Q: What are the two sequences?

A: The target is 6,7-dimethyl-8-ribityllumazine synthase from Candidatus Uhrbacteria, or possibly one domain of it: MSIRVHLVAGYIHKDICETMIDAARSIEDQLDCRIDRVVWIPGSLEAPLAVKELIERDRPDAMVIFGIQEQGATKHGEVIAHQATSKLLDLQLQYRMPMAIAIIGPGATLEHAKEKAARTAQKALRAAVHMVKLTHDFGTEPLV

The starting binder is a nanobody, numbered sequentially rather than by an antibody scheme: EVQLVESGGGLVQAGGSLRLSCVASGITISDHRMAWYRQPPGNERDWVATIKGDTIMYADSVKGRFTVSRDNAKNTLYLQMNSLEPEDTATYYCWDSGNRIWGQGTLVTVSS

Q: Where does the binder sit?

A: Mainly against a helical stretch of the target from D15 to Q30, with R34 and I35 on a strand and further helical residues between E111 and R126. Its three CDR loops and its framework all take part. Every structure and outcome here is computed, and none has experimental backing.

Q: Does H32R+S97G+G98K improve the predicted affinity?

A: Yes, it improves. In CDR3, S97 lies against the target's D22 and hydrogen-bonds to it, whereas glycine only grazes D22 and R25. Binder positions 32 and 98 make no lasting contact before or after. The contacts don't explain the gain, and no single swap can be credited. This design becomes the current lead.

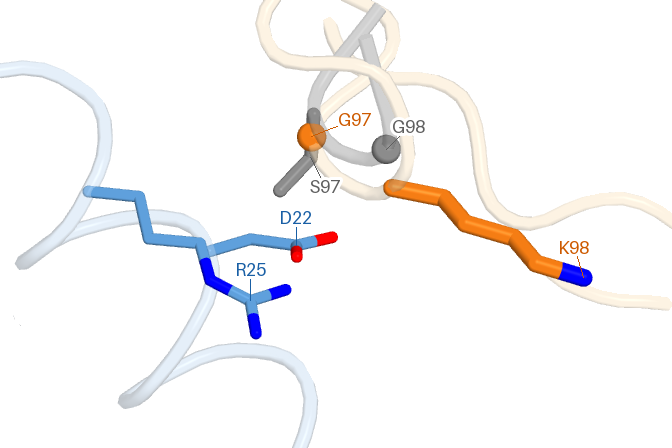
S97G and G98K near the target's D22 and R25, with old side chains in gray, new ones in orange and target residues in blue. Dashes in these pictures mark polar contacts in a single prediction; some don't hold up in repeat predictions, and the text doesn't count them.

Q: Is the K52N variant predicted to bind more strongly?

A: Yes, it appears to. K52 in CDR2 forms a salt bridge with the target's E18 in the starting design, but has no stable partner in the current lead. The shorter asparagine hydrogen-bonds to E18, which may outweigh two changes elsewhere: the binder's R45 loses its salt bridge to the target's D29, and its R33 comes near the target's like-charged R25. K52N is kept.

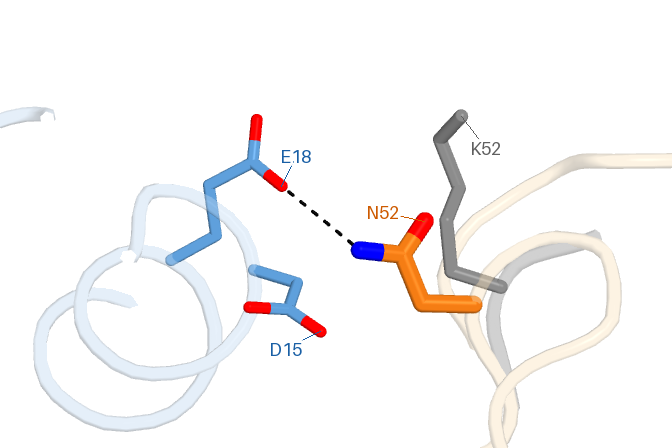
K52N beside the target's D15 and E18.

Q: With M57S, would the binder be expected to hold the target more firmly?

A: No, less firmly. M57 in CDR2 spreads across the target's D15, I16, T19 and K114, while serine just brushes K114. A small polar side chain probably leaves that surface uncovered. Methionine stays.

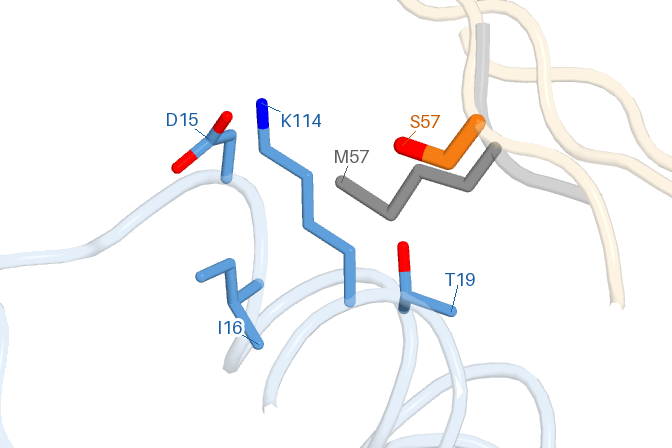
M57S with the target's D15, I16, T19 and K114.

Q: In what direction, if any, does T55K move predicted binding?

A: Downward. T55 in CDR2 makes only glancing contact with the target's D15, and lysine forms a salt bridge with it. The contacts don't account for the drop, though an exposed charge pair may not repay the cost of shedding water and fixing a flexible side chain. Threonine stays.

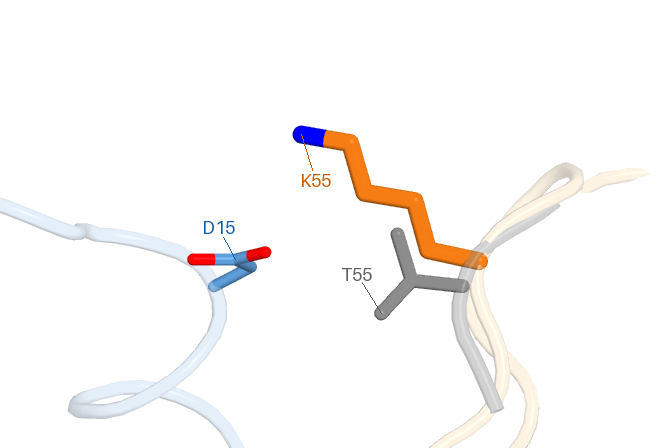
T55K next to the target's D15.

Q: Does M57L improve the modelled affinity?

A: No, it drops sharply. Leucine still rests against the target's T19 and K114 but gives up D15 and I16. Since serine also does worse, methionine's long, unbranched shape may be what fits here. The contacts don't explain why leucine loses more than serine. The swap is dropped.

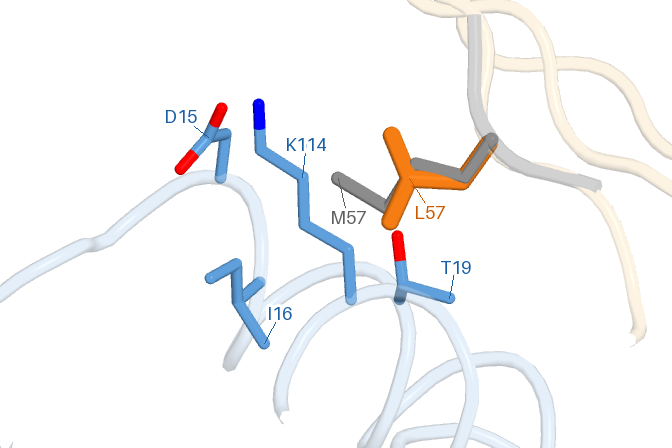
M57L with the target's D15, I16, T19 and K114.

Q: Is the R33I variant predicted to bind more strongly?

A: Yes, it appears stronger. R33 in CDR1 forms salt bridges with the target's E18 and D22, but also sits near its positive R25. Isoleucine stays against both acids, with neither the bridges nor the repulsion. Hydrogen bonds also appear from the binder's Y37 to S26, N52 to the D15 backbone, and T55 to D15. A compact neutral residue may let the surfaces settle together better. R33I joins the current lead.

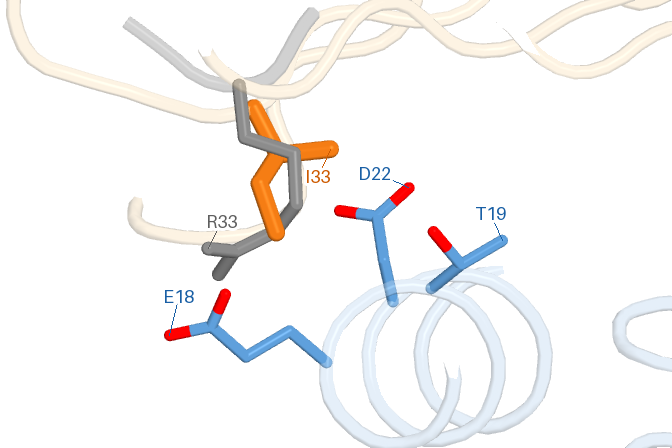
R33I facing the target's E18, T19 and D22.

Q: Would R100A give a firmer hold in the prediction?

A: No, a far weaker one. R100 in CDR3 lies along the target's R25, E28 and R34, forms a salt bridge with E28 and hydrogen-bonds to the I35 backbone. With alanine, the binder cannot be placed reliably. Arginine seems to be an anchor despite the positive R25 and R34 nearby, and it stays.

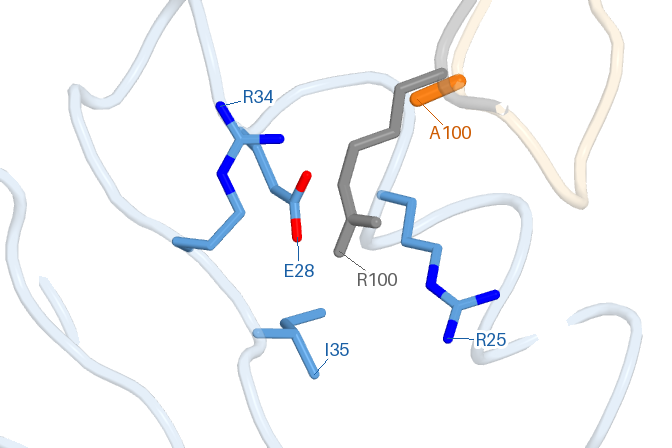
R100A laid onto the earlier design's pose, with the target's R25, E28, R34 and I35.

Q: Which way does R100H move predicted binding?

A: Steeply downward. Histidine hydrogen-bonds to the target's E28 and touches E28 and D29, but loses the salt bridge and the reach to R25, R34 and I35. Hydrogen bonds from the binder's N52 to the D15 backbone and from its G97 backbone to D22 also vanish. A bond to E28 alone seems insufficient, and the current lead stands.

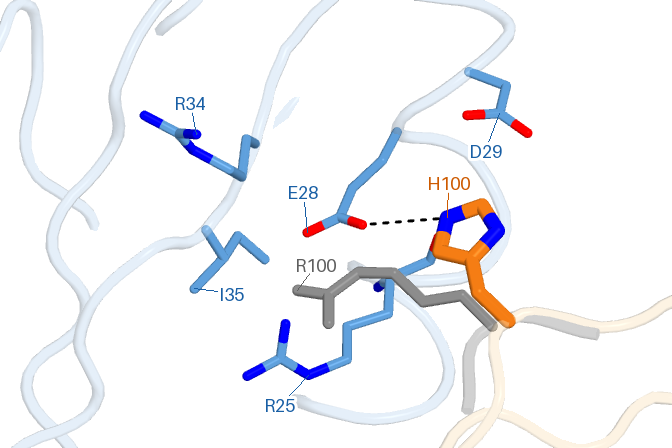
R100H among the target's R25, E28, D29, R34 and I35.

Q: Does I33F+A35H+N52G improve the computed affinity?

A: Yes, it improves. In CDR1, phenylalanine covers the target's D15 and E18, where isoleucine covers E18 and D22. A35 hardly reaches D22, but histidine hydrogen-bonds to it and fits against both D22 and T19. Glycine at 52 gives up the bonds to D15 and E18.

Elsewhere, the binder's W47 gains contact with T19, while its Y37 loses a hydrogen bond to S26, and its W95 and G97 lose theirs to D22. Fuller coverage of the helix may outweigh these losses, though the swaps cannot be judged separately. All three enter the current lead.

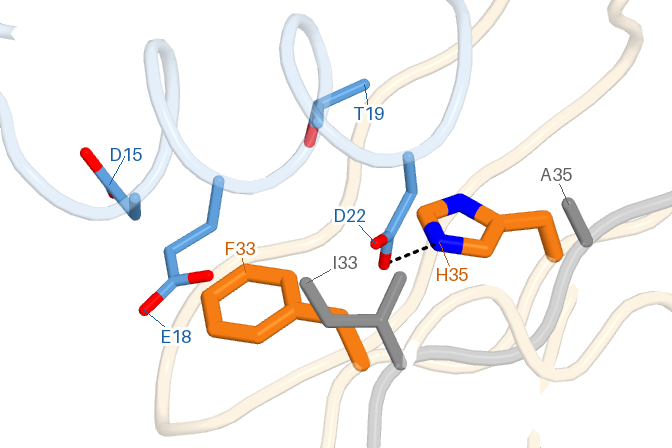
I33F and A35H against the target's D15, E18, T19 and D22.

Q: Is the R100Q variant predicted to bind more strongly?

A: No, it appears much weaker. Glutamine only skims the target's R25 and E28, and the binder's T50 loses contact with T19. An amide can donate hydrogen bonds, but it probably lacks the charge and length to tie E28 to the I35 backbone as arginine does. The swap is not kept.

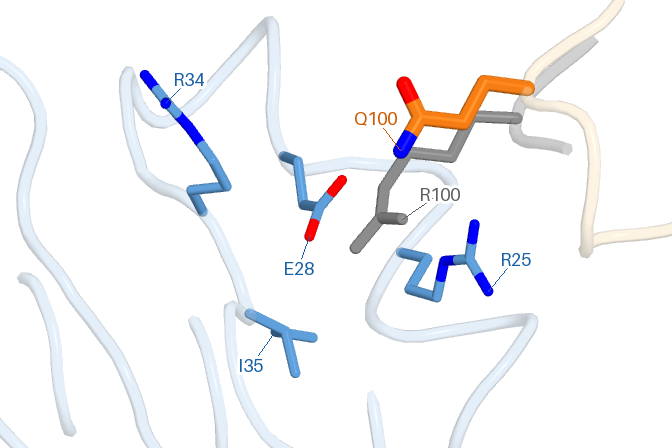
R100Q with the target's R25, E28, R34 and I35.

Q: With F33S+W95H+G97N, is the modelled hold firmer?

A: No, far less firm. Serine at 33 keeps only a trace of contact with the target's E18. In CDR3, W95 covers R25 and S26 and bonds to the D22 backbone, whereas histidine just hydrogen-bonds to D22. The binder's N97 and Y37 also engage D22, but its H35 and T50 leave T19, and its R100 leaves R25. Extra contacts around one aspartate may be a poor exchange for broad aromatic surfaces, though no swap is isolated. The current lead is unchanged.

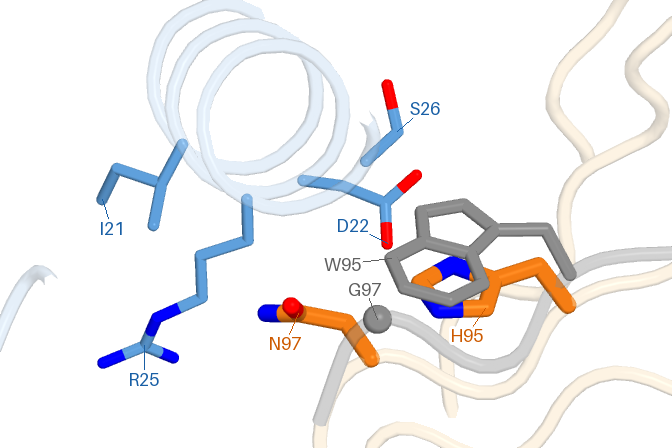
W95H and G97N beside the target's I21, D22, R25 and S26.

Q: In what direction does T55N+Y58R+R100N move predicted binding?

A: Far downward. In the current lead, T55 hydrogen-bonds to the target's D15, Y58 in CDR2 grazes E115, and R100 holds E28 and I35. The variant has no dependable pose, so its contacts are unknown. Losing arginine could be enough, given the single swaps at 100, but the other two may contribute. None is kept.

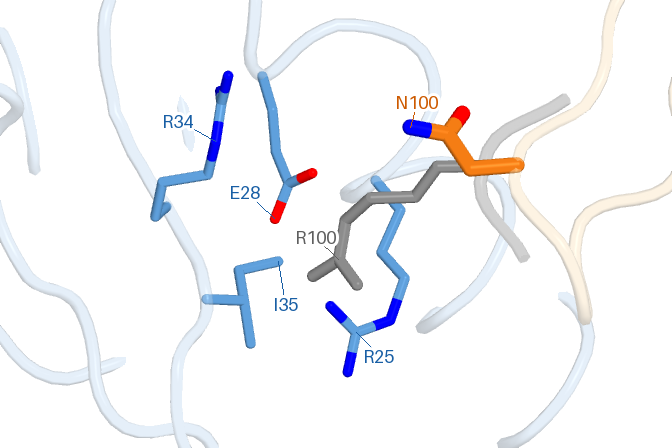
R100N with the target's R25, E28, R34 and I35.

Q: Does H35A+G53E+G97S improve the predicted affinity?

A: No, it falls a long way, and the placement becomes uncertain. Alanine removes the ring that meets the target's T19 and D22. Serine adds bulk near D22 and R25, and glutamate adds a negative charge to CDR2, near an acidic stretch of the target, although G53 itself has no regular contact. Any of these could matter, and all are discarded.

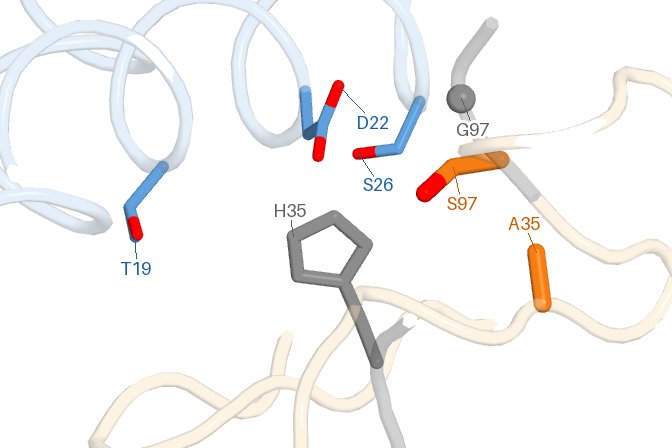
G97S and H35A near the target's T19, D22 and S26.

Q: Is the R100M variant predicted to bind more strongly?

A: No, it appears far weaker. Methionine is long but uncharged, and scarcely meets the target's E28. The binder's Y37 gains a bond to the A23 backbone and its K63 settles against E111, while its T50 leaves T19 and its W95 loses the D22 backbone bond. Length without arginine's charged tip seems inadequate, so R100 remains.

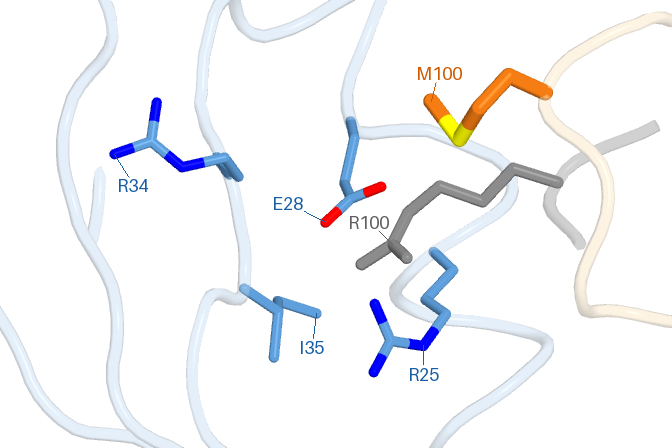
R100M with the target's R25, E28, R34 and I35.

Q: Would F33T+H35R+T50N be expected to hold the target more firmly?

A: No, much less firmly, and no trustworthy complex emerges. These swaps replace F33 over the target's D15 and E18, H35 over T19 and D22, and CDR2's T50 against T19. Changing them together plausibly spoils the fit to this helix, but the cause cannot be narrowed down. The current lead stands.

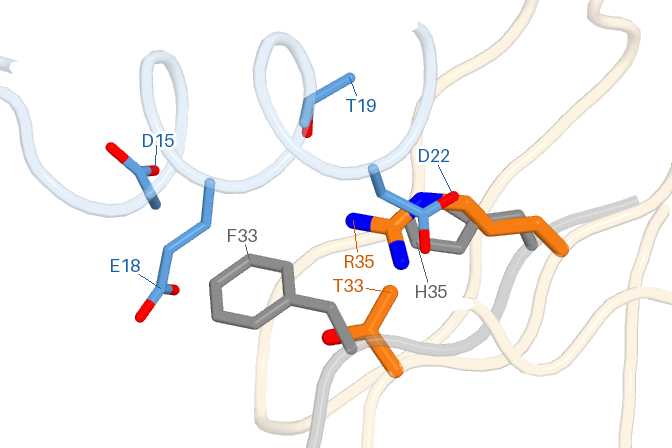
H35R and F33T with the target's D15, E18, T19 and D22.

Q: Which way does R100E move modelled binding?

A: Sharply downward, leaving the pose unresolved. Glutamate might seem to suit the target's R25 and R34, but it would face the negative E28 and cannot donate arginine's hydrogen bond to the I35 backbone. Those partners apparently matter more, and the swap is dropped.

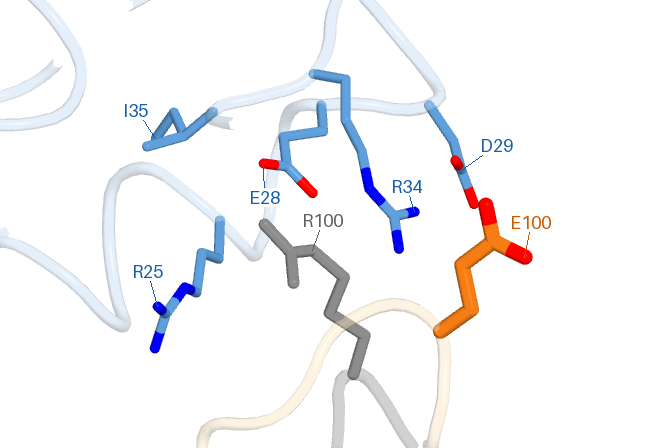
R100E laid onto the earlier design's pose, with the target's R25, E28, D29, R34 and I35.

Q: Does T50E+M57T+R100T improve the computed affinity?

A: No, it drops heavily, and the binder has no clear placement. T50 rests against the target's T19, M57 against T19 and K114, and R100 spans E28 to I35. Positions 57 and 100 have each resisted single swaps, so either could explain this, while T50E cannot be judged alone. None carries forward.

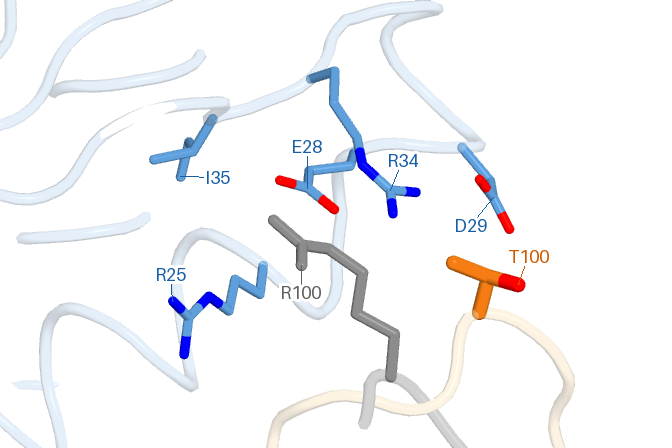
R100T laid onto the earlier design's pose, with the target's R25, E28, D29, R34 and I35.

Q: Is the R100L variant predicted to bind more strongly?

A: No, it appears much weaker. Leucine can form neither the salt bridge to the target's E28 nor the bond to I35, and it finds no consistent partner. The binder's H35 and T50 also leave T19, and its W95 loses the D22 backbone bond, suggesting that arginine helps seat the wider interface. R100 stays.

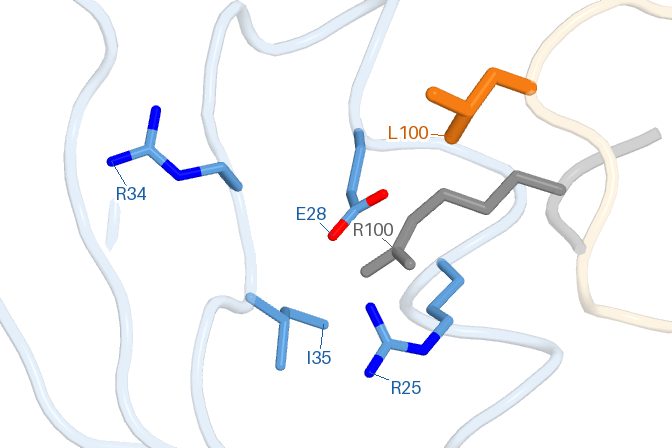
R100L with the target's R25, E28, R34 and I35.

Q: Which design comes out best overall?

A: The one carrying H32R+R33F+A35H+K52G+S97G+G98K relative to the start. It is predicted to bind far better than the starting design, and its interface is modelled with confidence.

Its sequence is: EVQLVESGGGLVQAGGSLRLSCVASGITISDRFMHWYRQPPGNERDWVATIGGDTIMYADSVKGRFTVSRDNAKNTLYLQMNSLEPEDTATYYCWDGKNRIWGQGTLVTVSS

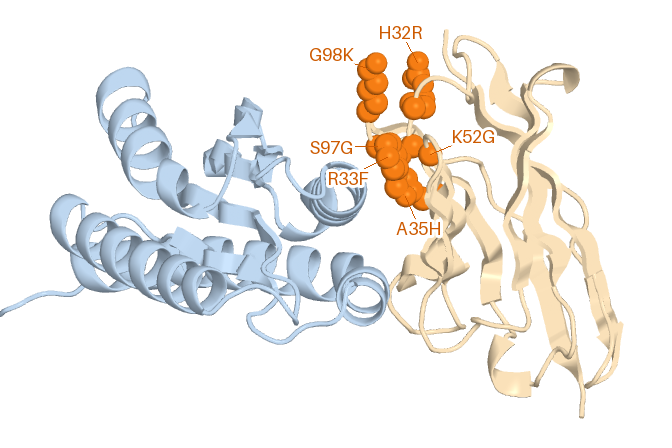
The whole final complex, with the target in pale blue, the binder in pale orange and side chains that differ from the start as orange spheres.

Q: What does this target want from a binder?

A: Most clearly, the predictions favor arginine at binder position 100, long and positive enough to pair with the target's E28 and reach the I35 backbone. They also favor methionine at 57, over T19 and K114, and threonine rather than lysine at 55, beside D15.

Along the target's acidic helix, they favor close-fitting neutral side chains. Isoleucine does better than arginine at 33, and the best design has F33 over D15 and E18, with H35 bonded to D22, although those two arrive only as part of a group.

That design also uses W47 and T50 against the target's T19, W95 against R25 and S26, and Y37 and W102 against S26. Framework salt bridges link the binder's E44 to R126, D60 to K116, and K63 to E111 and E115. None of these is tested alone.

The predictions argue against replacing R100, shortening or branching M57, trading away the rings at 33, 35 and 95 in the combinations tried, and assuming that an added salt bridge will help.